# A minibinder across the strands of a mussel C1q domain

The surface we are covering belongs to a C1q domain-containing protein from the mussel Mytilus. It is mostly beta sheet, with small serines and threonines set among aromatic side chains, and it extends into neighbouring loops.

Here is the target: MLEKRDTVAFSAYRSSSQTLSNGEIVIFDGAWTNVGKGYERSIGVFKAPNPGLYHLTAVVMSTEGNSLGLNLYHNGLRMTRSYLSGDGYKTGPFDVVILQKGDKVHIESDQIQTIFCNSNRYVTFSGYRIT

And here is our starting minibinder: DRELAREVFKEAKEKGVSSMDQLFEFMIEKGFLPLQLEERGERLTIVWFRPTEEGVIVLEADARYKDKRVSVKDIRPH

Predicted structure:
């Protein structure tokens, strides 16, 4: 019943800017790591391979002078809302949440906007299983 | 993890990490990936995590960031 040595961790990144419609999923098309293989780069969704308490977070950057409205979704429900303003890189939506095996989370746009990303891979969606 | 954080900080200073790209390359080479990043004025706080077989190591770095130059001021367990 205890799975104390099963590491689950992912860090996905954008390789270029993404312009998004309202309700569009942010696609983090590359991965630094995907231990447990829960992150699906083609659709931008993390599917929890193990139950547990998870830390989930995004780091994003707007185009100059603009804000970002990005939200964390869990199984189709908006859990964490975020609005980001100001220049520079910011922690976007994040949460510490209990997931069941197979639960899905993703980052979703709530407006027409552009996530700015050059080739530096600093725009990320990451998470790990705490317990 | 306190000793690891001190070693990572010492090596970052020894290597003269002075840009965001150098900081990311340095940390990623050591197996640390960005988790959170906040820039407020000239202050930059980055939380890094490293998956291991035994769990996840989480470090917090504080830096100054101005004119695309980074000066790492501290690295500690998160």
């Amino acid at each position: 019943m205890l799975e104390k040595r099963d590491t689950v961790a992912f860090s996905a990144y954008r390789s270029s800017s993404q312009t998004l419609s309202n309700g569009e999923i942010v696609i983090f098309d590359g991965a630094w790591t995907n231990v447990g293989k829960g992150y699906e780069r083609s659709i931008g969704v993390f599917k929890a391979p193990n139950p547990g308490l998870y830390h989930l977070t995004a780091v994003v950057m707007s185009t100059e002078g603009n804000s970002l409205g990005l939200n964390l979704y869990h199984n189709g429900l908006r859990m964490t809302r975020s609005y980001l303003s100001g220049d520079g890189y910011k922690t976007g939506p994040f949460d510490v949440v209990i997931l069941q095996k197979g639960d899905k989370v993703h980052i979703e746009s709530d407006q027409i906007q552009t996530i700015f990303c050059n080739s530096n891979r600093y725009v990320t969606f990451s998470g790990y299983r705490i317990t | 993890d306190r000793e690891l954080a001190r070693e990572v900080f010492k090596e970052a200073k020894e290597k003269g990490v002075s840009s965001m790209d150098q900081l990311f390359e340095f940390m990623i080479e050591k197996g640390f990936l960005p988790l959170q990043l906040e820039e407020r004025g000239e202050r930059l706080t980055i939380v890094w995590f490293r998956p291991t077989e035994e769990g996840v190591i989480v470090l917090e770095a504080d830096a100054r960031y101005k004119d695309k130059r980074v000066s790492v001021k501290d690295i500690r367990p998160h």

None of these binders has been made or assayed, so every structure and outcome is a prediction.

The binder's second helix lies against the target's Tyr122 and Trp32. Its first strand runs from the target's Trp32 past His55 and Thr57, then pairs with the backbone at Tyr89 and Thr91. Its second and third strands cover the target's Ala9, Ser11, Ser126 and Tyr128. A script picks the mutations, and each design is built on and compared with the best so far, which we call the template.

## The patch around target Ser11 and Trp32

We begin in the binder's second strand with Phe49 to Arg, and the design ranks far worse. The phenyl ring rests on the target's Ser11, Ser126 and Tyr128, whereas with arginine no reliable binding arrangement emerges. The likely trouble is burying a charge where nothing compensates for it.

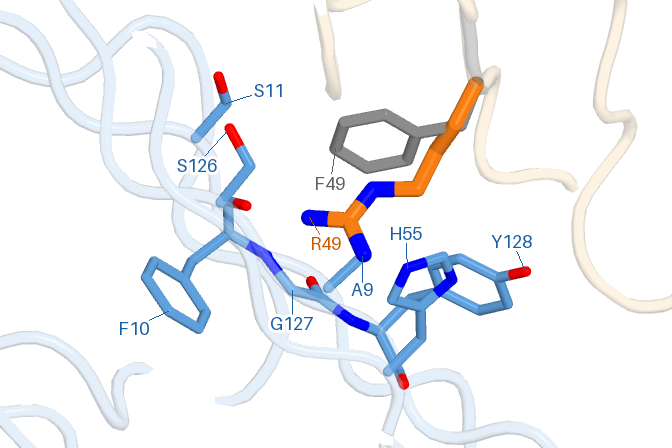
Phe49 to Arg is overlaid on the earlier pose near target Ser11, Ser126 and Tyr128, with the old side chain gray, the new one orange and target residues blue. Dashes in these pictures mark polar contacts in a single prediction; a bond that most other predictions lack is treated as absent in the text.

Next we combine Phe24 to Ile, Leu33 to Phe and Glu54 to Tyr. This design ranks better and becomes the template. Ile24, in the helix, keeps the contact with target Tyr122, and Phe33, in the first strand, covers target Ser11, Trp32 and Thr33 as leucine does. The loop changes more: Glu54 has no lasting partner, but Tyr54 lies against target Leu2, Glu3 and Lys4, while neighbouring Glu53 pairs backbones with target Arg5. That wider footprint may outweigh backbone bonds lost at target Tyr89 and Tyr122, though we cannot credit any one mutation.

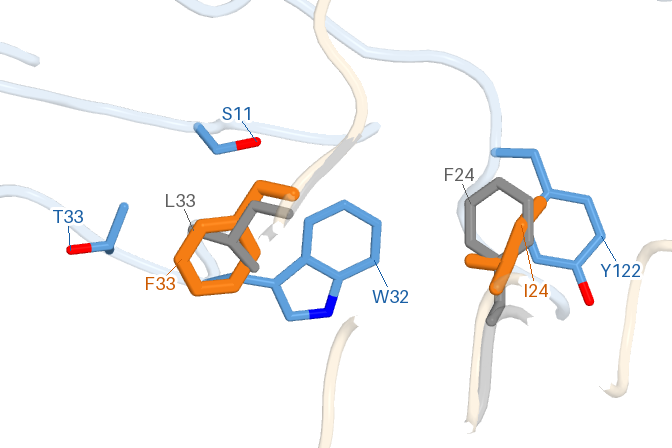
Leu33 to Phe and Phe24 to Ile appear with target Ser11, Trp32, Thr33 and Tyr122.

With Met20 to Leu, Phe33 to Glu and Val56 to Leu, the design ranks far worse and cannot be placed with confidence. In the template, Met20 has no steady contact and Val56 touches target Tyr128. Both change conservatively, so suspicion falls on the carboxylate replacing a ring beside target Trp32.

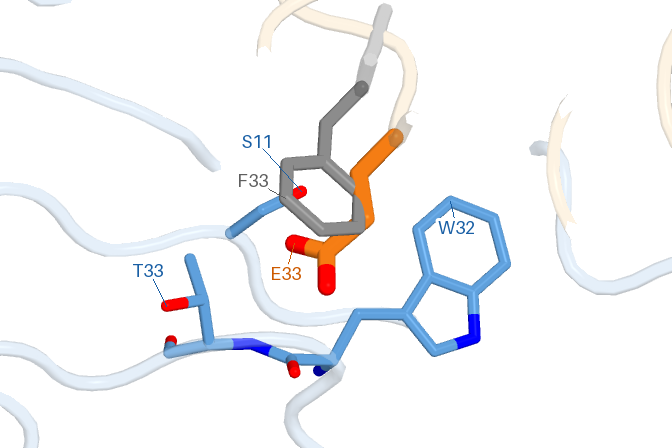
Phe33 to Glu is shown beside target Ser11, Trp32 and Thr33.

Asp21 to Ile, Phe49 to Ser and Tyr54 to Ile together rank far worse, leaving no dependable complex to inspect. They remove the side chain that hydrogen-bonds to target Tyr122, the ring against Tyr128 and the ring along the target's first residues. Any of those losses could matter.

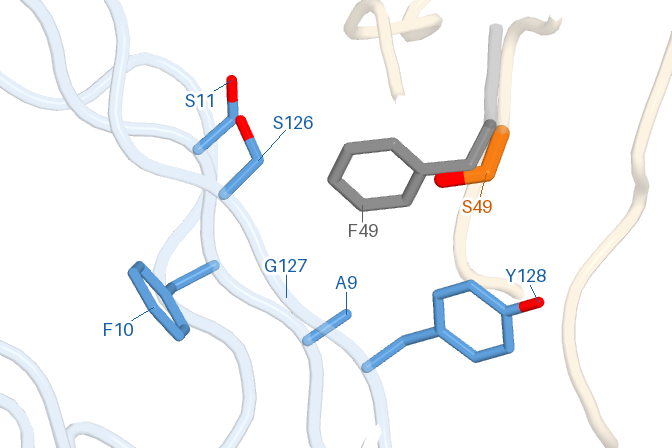
Phe49 to Ser appears among target Ser11, Ser126 and Tyr128.

Now take Glu25 to Tyr, Ile28 to Leu and Phe33 to Arg. The result ranks far worse, with the binder's position unresolved. In the template's helix, Glu25 only grazes target Arg121, while Ile28 joins Phe33 against target Trp32. Both charges have now fared badly at position 33, which suggests a need for nonpolar contact, although neither is tried alone.

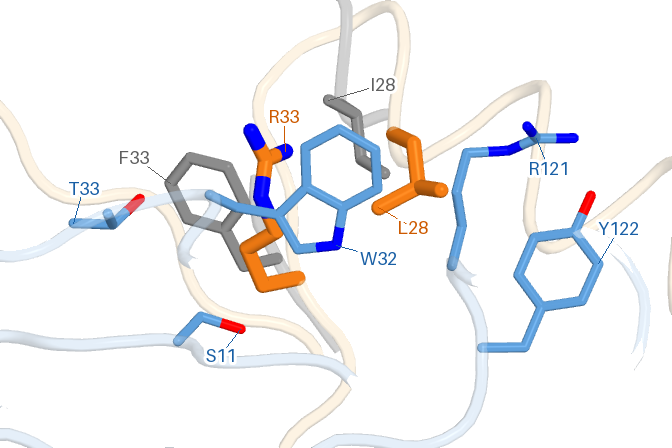
Phe33 to Arg and Ile28 to Leu are drawn with target Trp32, Thr33, Arg121 and Tyr122.

## The sheet at target His55, Thr57 and Tyr128

The design carrying Asp21 to Phe, Leu35 to Gln and Glu53 to Asp ranks worse. Gln35, in the first strand, keeps leucine's packing against target His55, Thr57 and Tyr128 and adds hydrogen bonds to His55. Phe21 reaches target Asn120 but bonds to Tyr122 only through its backbone, and Asp53 adds contact with target Lys4. Perhaps the new hydrogen bonds fail to repay the cost of stripping water from an amide.

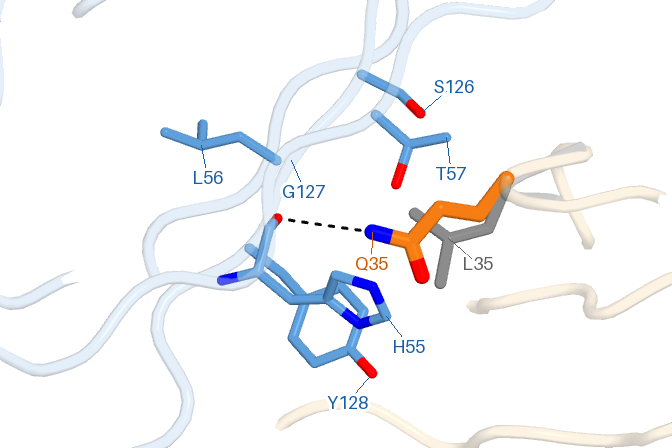
Leu35 to Gln is shown with target His55, Thr57 and Tyr128.

When we make Leu35 to Phe, Tyr54 to Leu and Gly55 to Ser, the design ranks far worse and has no convincing docked position. A ring may crowd leucine's place by target His55. The binder's loop also gives up its tyrosine and a glycine whose backbone bonds to target Thr7; since glycine allows turns that serine resists, the fault could equally lie there.

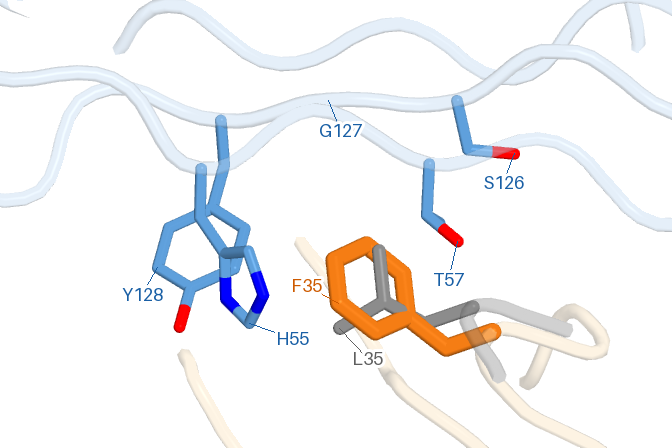
Leu35 to Phe appears beside target His55, Thr57 and Tyr128.

Leu35 to Pro, on its own, ranks about the same, so the template stays. Proline gives up leucine's packing and its backbone hydrogen bond to target Thr57, merely brushing Thr57 and Val59. A new salt bridge from binder Glu39 to target Lys90 may compensate, or leucine may matter less than its contacts suggest.

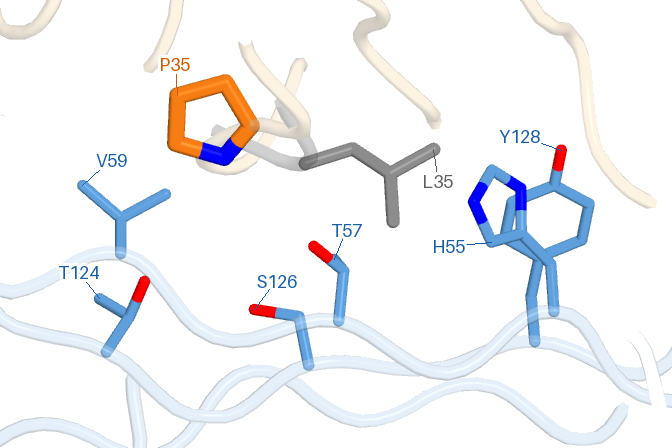
Leu35 to Pro is drawn with target His55, Thr57, Val59 and Tyr128.

In the third strand, Val56 to Ser ranks worse. Serine still touches target Tyr128, but offers the ring less nonpolar surface, a plausible cause of the decline. Other contacts slip too, including binder Gln36's hydrogen bond to target His55 and binder Tyr54's packing against target Leu2.

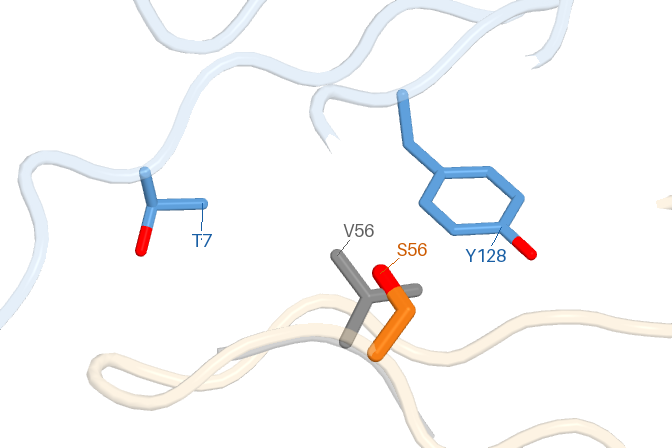
Val56 to Ser is shown with target Thr7 and Tyr128.

Changing Leu35 to Thr leaves the ranking essentially unchanged, and we keep leucine. Threonine exchanges the contacts with target His55, Thr57 and Tyr128 for a hydrogen bond to Ser126. Together with proline, it suggests that this position tolerates a compact side chain, even a somewhat polar one.

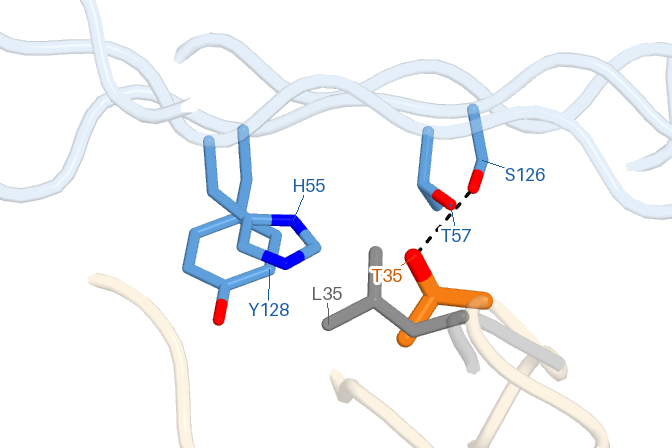
Leu35 to Thr appears among target His55, Thr57, Ser126 and Tyr128.

## The edges of the site and the strands between them

Our next design has Ile24 to Phe, Glu39 to Thr and Glu53 to Asp. It ranks better, and all three mutations enter the template. Where Glu39 scarcely reaches target Tyr89, Thr39 bonds to that residue's backbone through both its own backbone and its hydroxyl; threonine also generally suits strands. Asp53 keeps the pairing with target Arg5 and adds contact with Lys4. The restored Phe24 stays on target Tyr122, now joined by binder Met20, while binder Leu35 loses contact with target His55. The gain may come from several places, and Asp53 has already appeared in a design that ranks worse.

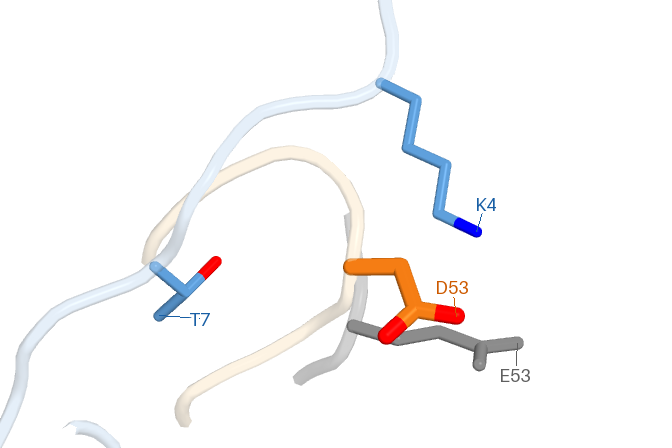
Glu53 to Asp is shown near target Lys4 and Thr7.

Met20 to Ile, Asp21 to His and Phe33 to Trp give a design that ranks worse. Ile20 still meets target Tyr122, and Trp33 still covers target Trp32 and Thr33, but His21 loses aspartate's hydrogen bonds to target Tyr122. The first strand also loses some contact with target Thr91, possibly because the larger indole shifts it.

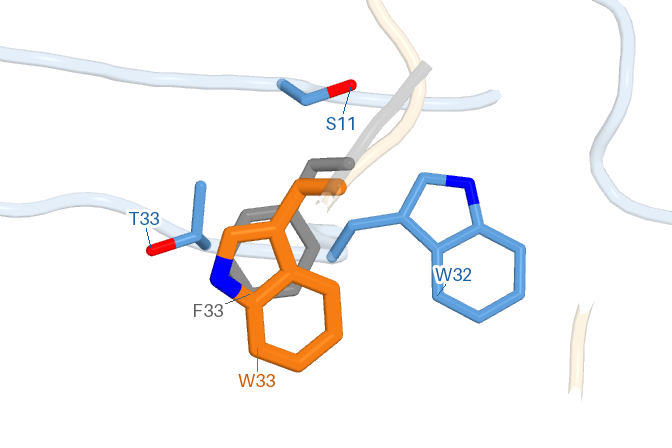
Phe33 to Trp appears with target Ser11, Trp32 and Thr33.

Put together Leu35 to Lys, Glu38 to Gln and Tyr54 to Trp, and the design ranks far worse. Trp54 preserves the loop's packing and adds a backbone bond to target Arg5, while Gln38 loses glutamate's contact with target Lys90. Lys35 lies against target His55 and Tyr128, without leucine's packing on Thr57 and Ser126. A charge in the middle of the interface is a reasonable suspect, though it is not isolated here.

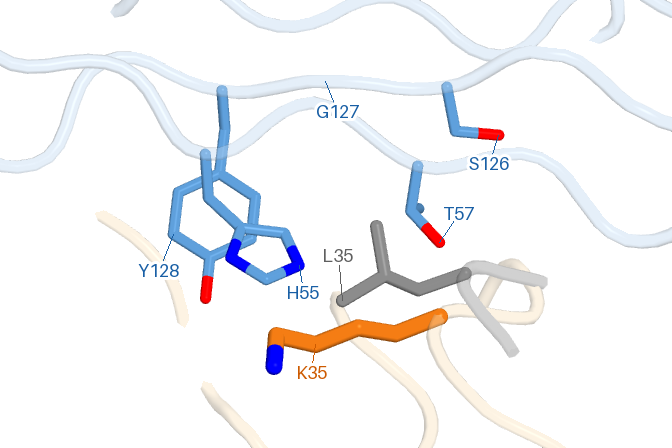
Leu35 to Lys is drawn among target His55, Thr57, Ser126 and Tyr128.

Then come Phe49 to Ile, Tyr54 to Trp and Val56 to Glu, which rank far worse and yield no trustworthy complex. Besides enlarging the loop's ring, they alter two binder residues that rest on target Tyr128. Since serine alone at position 56 already hurts, a charge there is probably costly.

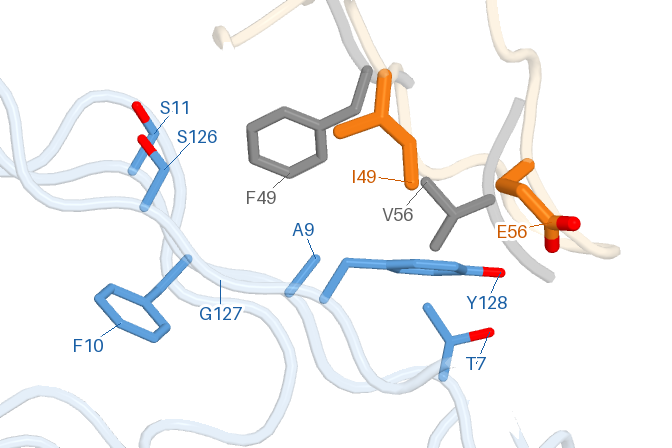
Phe49 to Ile and Val56 to Glu appear with target Thr7, Ser11, Ser126 and Tyr128.

A design with Met20 to Leu, Ile28 to Asn and Pro34 to Leu ranks level with the template and is set aside. Leu20 stays on target Tyr122, but Asn28 nearly lets go of target Trp32. In the first strand, Leu34 trades proline's contacts with target Ser11 and Trp32 for Val59 and Tyr122, keeping the backbone bond to Ser126. The gains and losses may simply cancel.

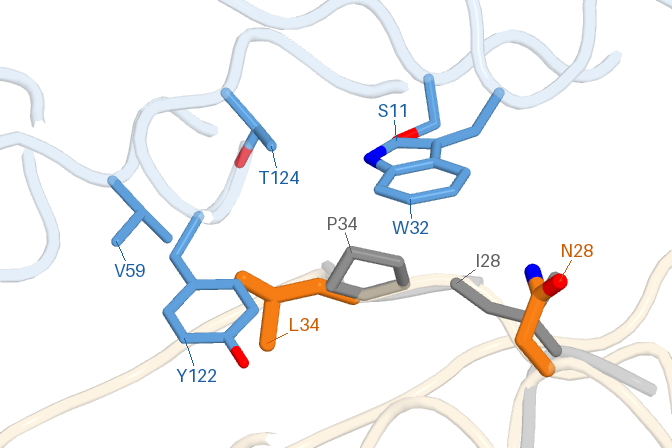
Pro34 to Leu and Ile28 to Asn are shown with target Trp32, Val59 and Tyr122.

After Phe33 to Leu, Glu38 to Asp and Pro51 to Gln, the ranking is worse. Leu33 still covers target Trp32 and Thr33, and Asp38 adds hydrogen bonds to target Thr91. Gln51, in the second strand, keeps target Ala9 but leaves Val35 for Thr7 and the backbone of Val8. Nearby, binder Thr52 loses its backbone bond to target Thr7, so proline's rigidity may help position this segment.

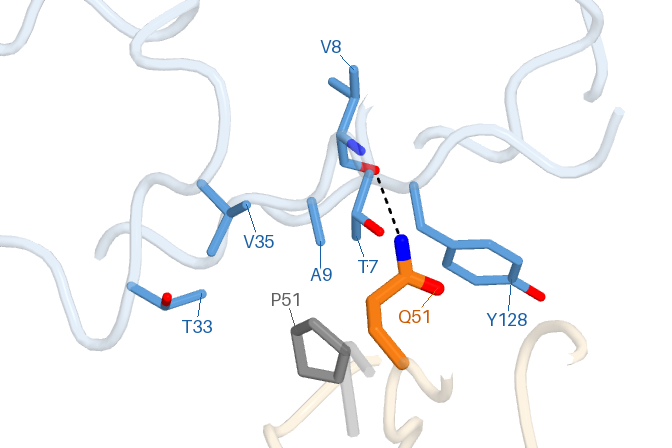
Pro51 to Gln appears beside target Thr7, Val8, Ala9 and Val35.

Gln36 to Asn, Glu38 to Tyr and Phe49 to Val rank about the same, and the template is unchanged. Asn36 keeps its packing and gains a hydrogen bond to target Thr91, while Tyr38 stays against target Lys90. Val49 retains target Tyr128 but no longer reaches Ser11 or Ser126. So a ring at position 49 is dispensable, at least in this company.

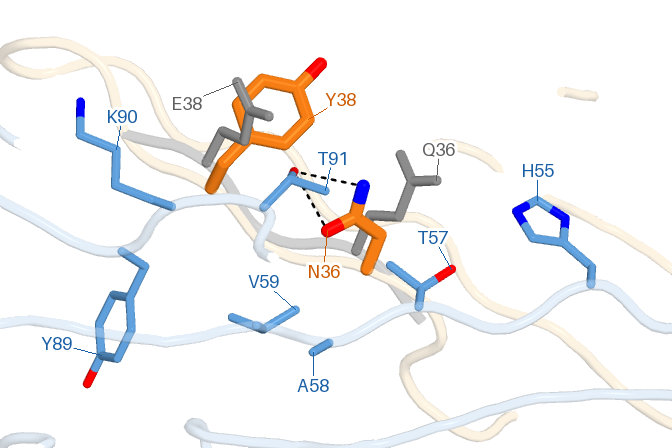
Gln36 to Asn and Glu38 to Tyr are drawn with target Thr57, Lys90 and Thr91.

## The helix against target Tyr122

Phe24 to Leu, a single mutation, ranks better and gives us a new template. Phenylalanine contacts only target Tyr122; leucine keeps that contact, reaches Arg121 and makes a backbone hydrogen bond to Tyr122. Binder Asp21 loses its bonds to that tyrosine, but binder Met20 bonds to it and reaches target Tyr89, and binder Pro34 packs against its ring. Leucine's shape seems to let the helix settle more closely around this loop.

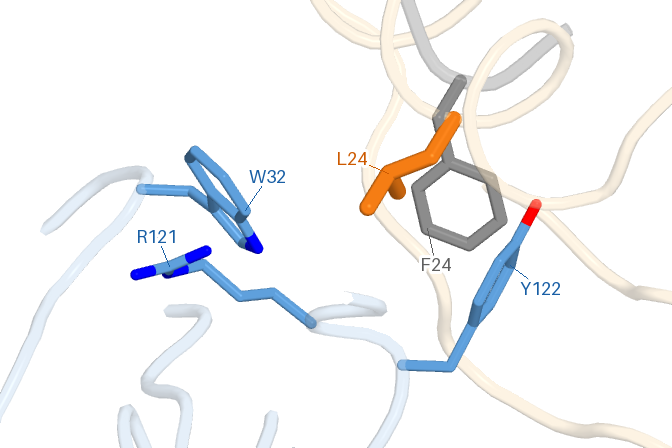
Phe24 to Leu is shown with target Trp32, Arg121 and Tyr122.

## The whole interface

That design is the best overall. It ranks far better than the start, its interface is confidently predicted, and it carries Phe24 to Leu, Leu33 to Phe, Glu39 to Thr, Glu53 to Asp and Glu54 to Tyr.

Its sequence is: DRELAREVFKEAKEKGVSSMDQLLEFMIEKGFFPLQLETRGERLTIVWFRPTDYGVIVLEADARYKDKRVSVKDIRPH

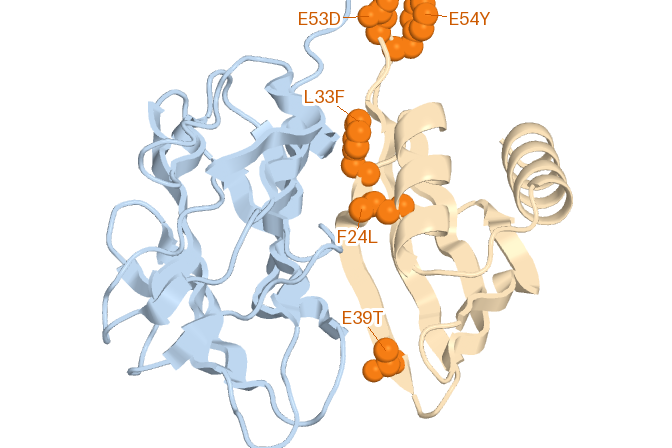
The final complex shows the target in pale blue and the binder in pale orange, with side chains that differ from the start as orange spheres.

So what does this target want? The predictions favor nonpolar side chains against its aromatic residues: leucine at binder position 24 for target Tyr122, phenylalanine at 33 for target Trp32, and phenylalanine at 49 with valine at 56 for target Tyr128. Single mutations give the clearest evidence at 24, 49 and 56, although valine can serve at 49 in one combination.

Between these patches, the favored designs keep binder Leu37 paired with the backbone of target Thr91, and position 35 accepts leucine, proline or threonine. At the edge they keep binder Pro51 and Gly55, with Tyr54 reaching the target's first residues. Binder Thr39 and Asp53 are less certain assets, since they arrive together and hold no steady contacts in the final model.

The predictions argue against charge at binder positions 33, 35, 49 and 56, against serine at 56, and more tentatively against tryptophan at 33 or a ring at 35, with most of that evidence coming from combined mutations. Extra hydrogen bonds do not reliably improve a design here, so preserve the nonpolar cover on the target's aromatic rings first.